Editing a nanobody against a DUF1311 protein

The target is a DUF1311 domain-containing protein from Acinetobacter.

Target sequence: MEFEKILISKFGLGLLMIVMSNLSYAELVQKLSQTQYDQRLQQYTVQINETKKVLDDPSAKSDAATQKHAFCTRLKVYQQIADMSQANIKLGGANIMLMAANSFLERQKQSFTDSGMTEQVFCAASKVEH

Starting nanobody, numbered sequentially along the chain: QLQLVESGGGLVQAGGSMRLSCAASGSIAGYAMGWHRQAPGKQRELVAAISGTTTYYDDSVKGRFTISRDNTKNTVYLQMNSLKVEDTAVYYCARAQVDGGRLKGYWGQGTQVTVSS

All structures and binding outcomes here are computed, not measured.

Step 1. Relative to the starting baseline, Y31A/G101P leaves the predicted association about the same, and neither edit is kept. Alanine gives up the contact between binder Tyr31 and target Ala64. In CDR3, the backbone hydrogen bond from position 101 switches from target Leu55 to Gln108, suggesting that the loop can accept either partner.

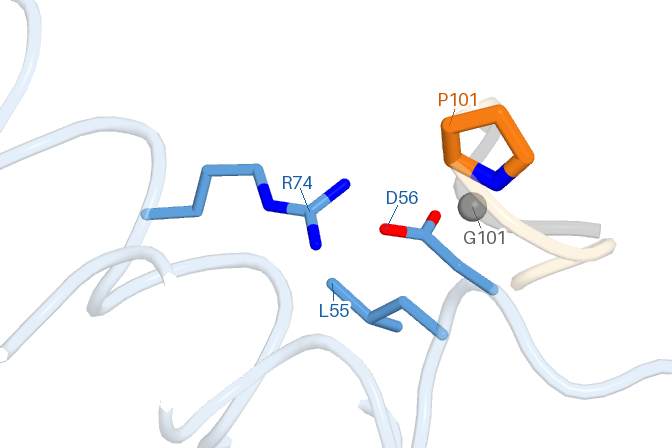
G101P beside target Leu55, Asp56 and Arg74, with the old residue gray, the new one orange and the target's residues blue. In every panel, a dashed line is a polar contact in that particular model; only those that persist from model to model count as bonds in the text.

Step 2. Between the baseline and the Y31M variant, neither is clearly the better predicted binder, so Tyr31 stays. Methionine only grazes target Ala64, where the tyrosine ring rests, while binder Ala32 and Ser51 gain contacts with target Met117 and Val121, respectively. The ring appears dispensable.

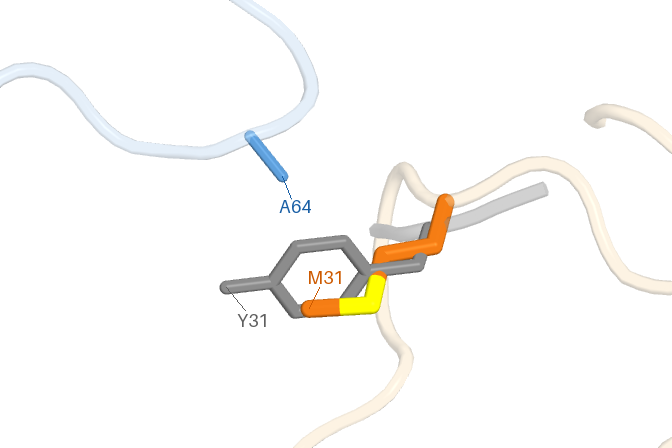
Y31M beside target Ala64.

Step 3. Variant R102L/G105F is predicted to be strongly affinity-lowering and is discarded. Leucine removes a positive charge near target Arg107, and phenylalanine replaces a glycine that skims target Asp114 and Ser115. The ring may lack room, but the variant cannot be placed reliably on the target, so the cause remains open.

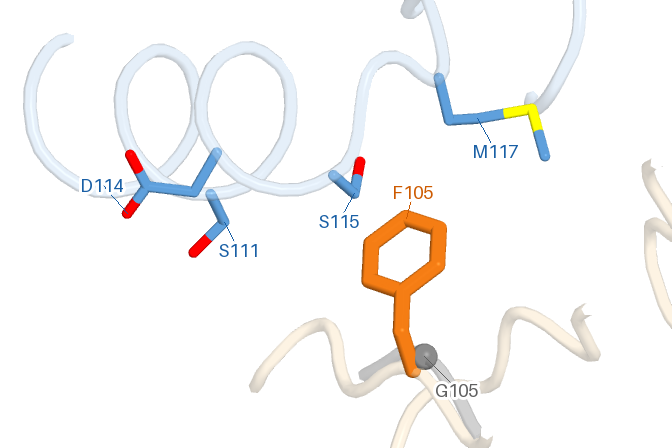
G105F with target Ser111, Asp114, Ser115 and Met117.

Step 4. Relative to the baseline, A96Y strengthens the predicted association and is carried forward. This CDR3 alanine touches target Met117 and Phe122, whereas tyrosine lies against Ser115 and Met117. Binder Leu103 also reaches Met117, and the Gly101 backbone bonds to target Gln108. The ring probably fills this region better, outweighing the contacts lost between binder Ala49 and target Met117 and between binder Trp107 and target Gly116.

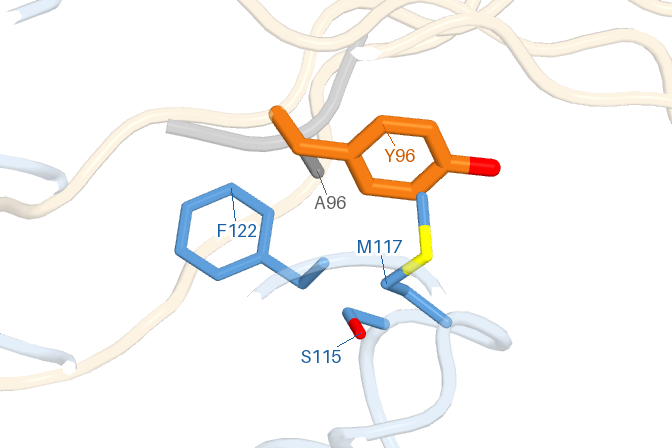
A96Y with target Ser115, Met117 and Phe122.

Step 5. Of the baseline and the A32M/S51P variant, the better predicted binder is the variant, which becomes the baseline. In CDR1, methionine keeps alanine's contact with target Phe122 and extends to Met117. In CDR2, proline forfeits serine's hydrogen bond to target Lys68. Binder Leu46 gains contact with target Met117 and Val121, while Gly101 loses its bond to target Gln108. Added nonpolar packing plausibly outweighs the lost bonds, though neither edit is tested alone.

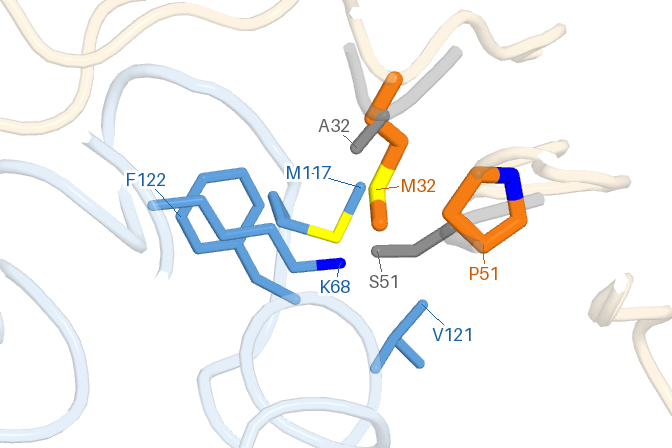
A32M/S51P with target Lys68, Met117, Val121 and Phe122.

Step 6. Variant T54S/R102T is modelled as roughly affinity-preserving, and the baseline stands. In CDR2, Ser54 brushes target Ser126, where threonine has no lasting contact. Binder Thr102, like arginine, lightly touches target Phe71, Gln108 and Ser111, but no longer reaches Arg107. Removing that pairing of like charges brings no evident benefit.

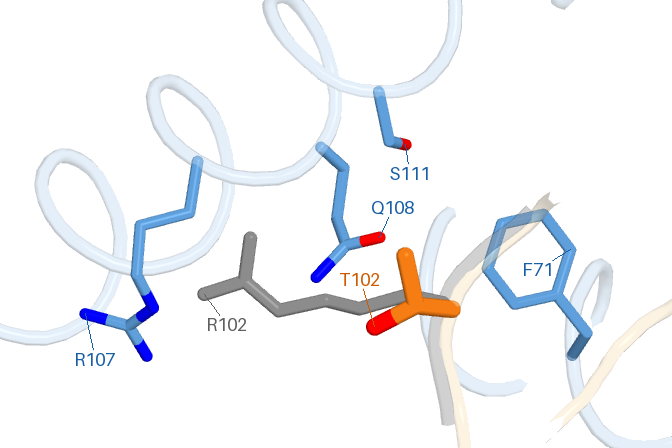
R102T with target Phe71, Arg107, Gln108 and Ser111.

Step 7. Relative to the baseline, G30S/V98W greatly weakens the predicted association and is dropped. Where binder Gly30 only skims the surface, serine meets target Asp63 and hydrogen-bonds to the backbones of Ala64 and Ala65. Binder Trp98 retains valine's contacts with target Gln67 and Phe71 but trades Phe122 for Leu55, bonding to its backbone. Binder Arg102 gains a salt bridge to target Asp114. These gains do not explain the decline; the bulky indole may fit poorly where valine reaches Phe122.

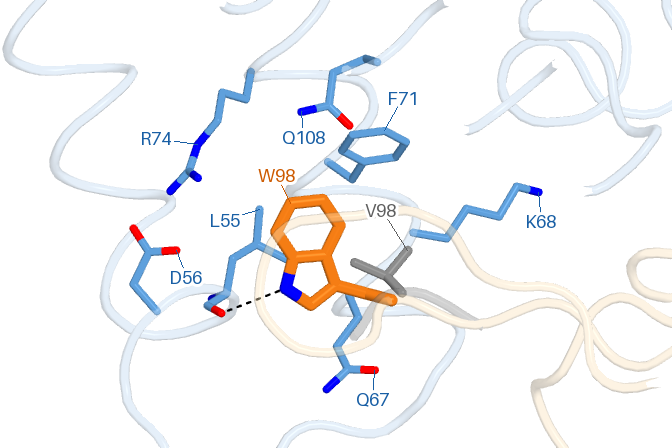
V98W with target residues including Leu55, Gln67 and Phe71.

Step 8. Of the baseline and the Y56L/Y96I variant, the better predicted binder is by far the baseline, which is retained. Binder Leu56 still meets target Val121. Ile96 keeps tyrosine's contacts with target Ser115 and Met117 and adds Phe122. Binder His36 gains a hydrogen bond to the target Gly116 backbone, but Leu103 loses target Phe71. Branched side chains may replace broad rings poorly, although either edit could be responsible.

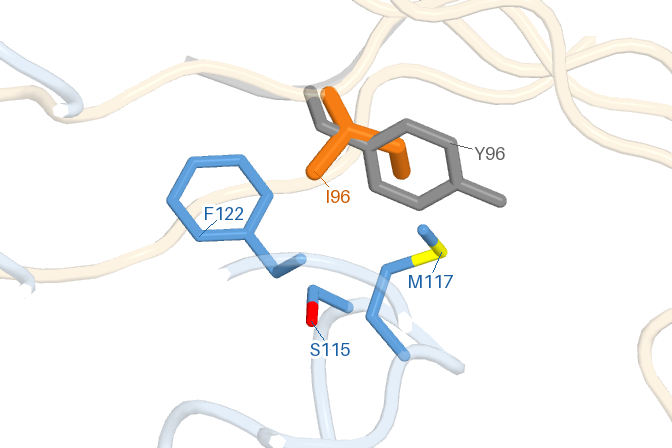
Y96I with target Ser115, Met117 and Phe122.

Step 9. Variant G100V is computed to be affinity-lowering, so the binder keeps Gly100. Both residues make only glancing contact with target Leu55, so the contacts offer no explanation. CDR3 may need a backbone shape that glycine adopts more easily than valine.

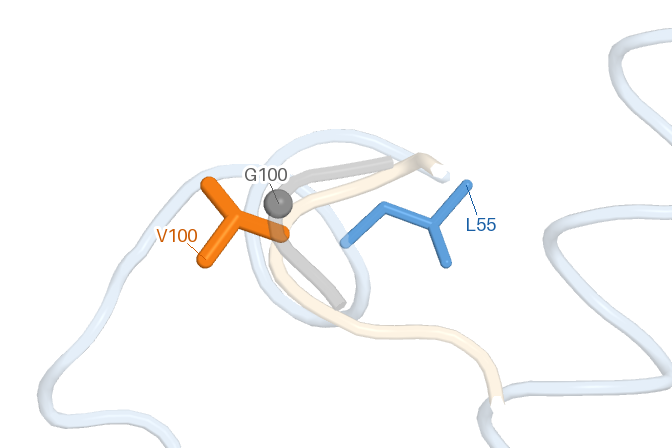
G100V beside target Leu55.

Step 10. Relative to the baseline, T55P/Y96W strengthens the predicted association, and both edits are kept. Binder position 55 makes no stable target contact before or after. Tryptophan preserves tyrosine's contact with target Met117, adds Phe122 and hydrogen-bonds to the Ser115 backbone, while binder His36 bonds to the target Gly116 backbone. An indole offers both a broad nonpolar face and an NH donor, which seems to suit this site.

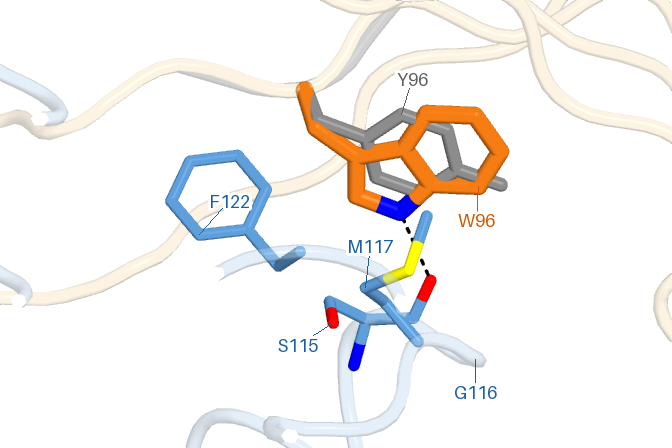
Y96W with target Ser115, Gly116, Met117 and Phe122.

Step 11. Of the baseline and the A29G/G101I variant, the better predicted binder is the baseline, so both edits are dropped. Binder position 29 still brushes target Ala64, position 101 keeps a backbone hydrogen bond to target Gln108, and Leu103 gains one to target Ser111. The contacts do not account for the loss, which may arise from loop flexibility or strain.

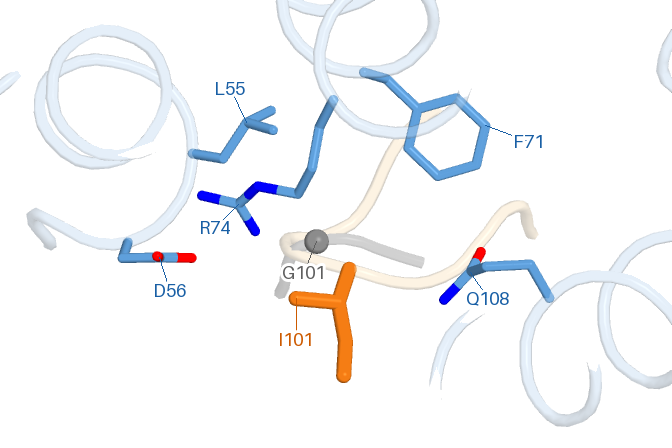
G101I with target residues including Leu55, Phe71 and Gln108.

Step 12. Variant M32I/L103V is predicted to be roughly affinity-preserving and is not adopted. Binder Ile32 keeps target Phe122 but exchanges Met117 for Lys68. The shorter Val103 holds target Phe71, Phe112 and Phe122 while losing Ser115 and Met117, and binder Pro51 picks up target Ala125. Continued nonpolar contact with the phenylalanines may explain the tolerance.

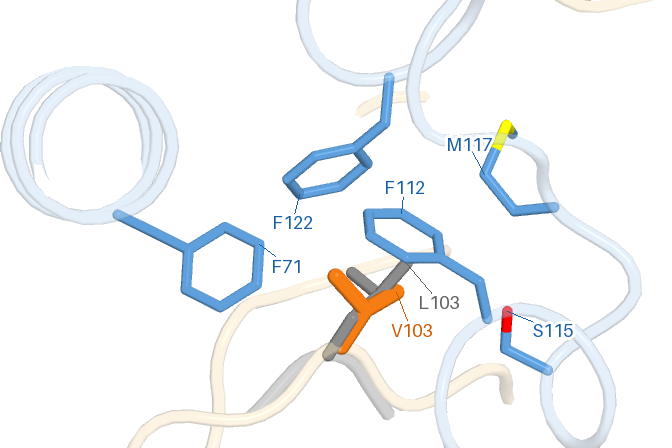
L103V with target Phe71, Phe112, Ser115, Met117 and Phe122.

Step 13. Relative to the baseline, M32F/L103S sharply weakens the predicted association and is discarded. No trustworthy bound arrangement emerges, so the new contacts are unknown. A small, polar serine would poorly replace leucine against target Phe71, Phe112 and Phe122, and a rigid ring at binder position 32 might crowd target Met117 and Phe122. Either effect could contribute.

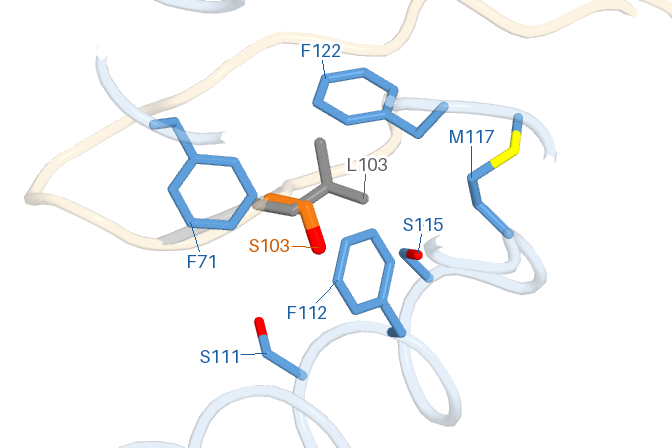
L103S with target residues including Phe71, Phe112, Met117 and Phe122.

Step 14. Between the baseline and the A29G/P55T variant, neither is clearly the better predicted binder, and the baseline stays. Gly29 loses alanine's faint contact with target Ala64, and binder position 55 still has no steady partner. This suggests that tryptophan supplies the gain in step 10 and that G101I causes the loss in step 11.

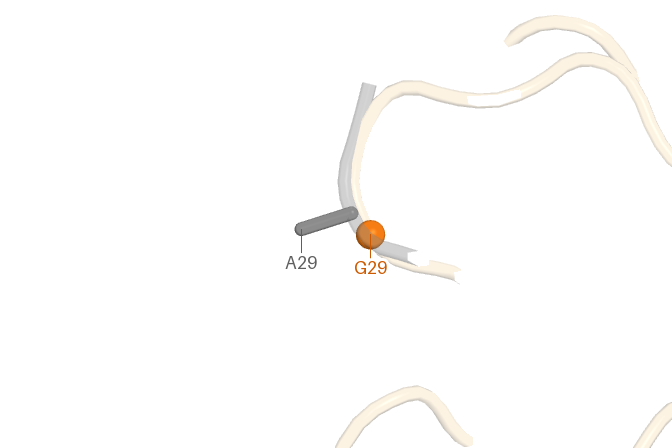
A29G, with no target residue near enough to be drawn.

Step 15. Variant P55T/W96I is modelled as strongly affinity-lowering and is not kept. Binder position 55 again makes no lasting contact. Ile96 touches target Ser115, Met117 and Phe122 but lacks tryptophan's ring and its hydrogen bond to the Ser115 backbone. Since P55T is tolerated in step 14, W96I is the likely cause, in keeping with step 8.

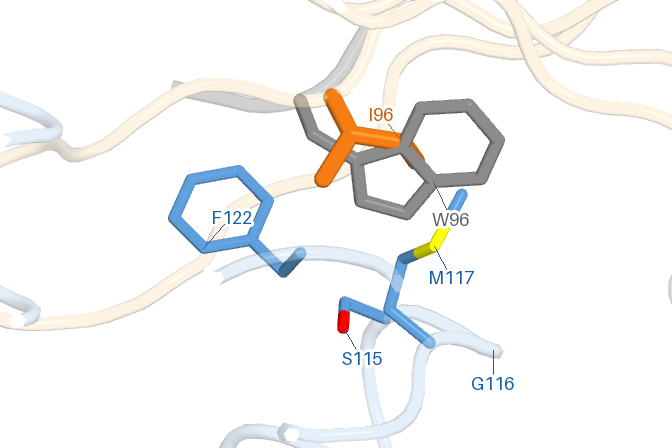
W96I with target Ser115, Gly116, Met117 and Phe122.

The best design overall is A32M/S51P/T55P/A96W, reached in step 10. It is predicted to bind far better than the starting nanobody, with a confidently modelled interface.

Final sequence: QLQLVESGGGLVQAGGSMRLSCAASGSIAGYMMGWHRQAPGKQRELVAAIPGTTPYYDDSVKGRFTISRDNTKNTVYLQMNSLKVEDTAVYYCARWQVDGGRLKGYWGQGTQVTVSS

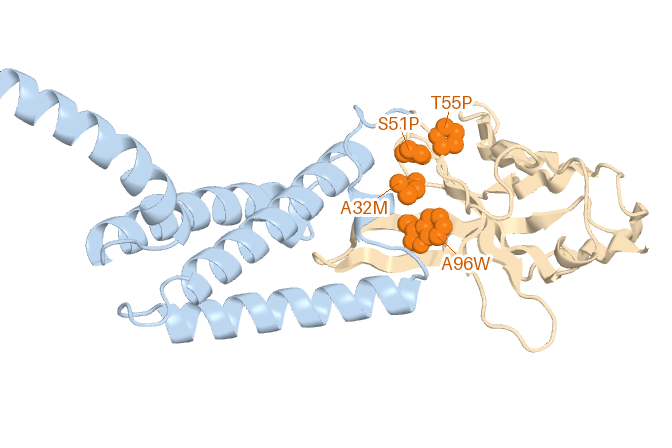
The final complex, with the target pale blue, the binder pale orange and side chains that differ from the start as orange spheres.

The predictions favor a binder that covers the target's nonpolar patch of Phe71, Phe112, Met117 and Phe122. The clearest preference is for a large aromatic residue at binder position 96, especially tryptophan, which also bonds to the target Ser115 backbone. Around it, they favor moderately sized nonpolar side chains: valine at 98, methionine at 32 and leucine at 103, with M32I/L103V tolerated as a pair. Binder Leu46 and Tyr56 extend the packing to target Met117 and Val121, while binder His36 and Gly101 hydrogen-bond to target Gly116 and Gln108. Binder positions 31, 54 and 55 appear permissive.

The predictions disfavor isoleucine at 96, valine at 100 and probably isoleucine at 101, along with the pairs R102L/G105F, G30S/V98W and M32F/L103S. Extra polar contacts do not by themselves improve predicted binding; a close fit to the nonpolar patch appears to matter more.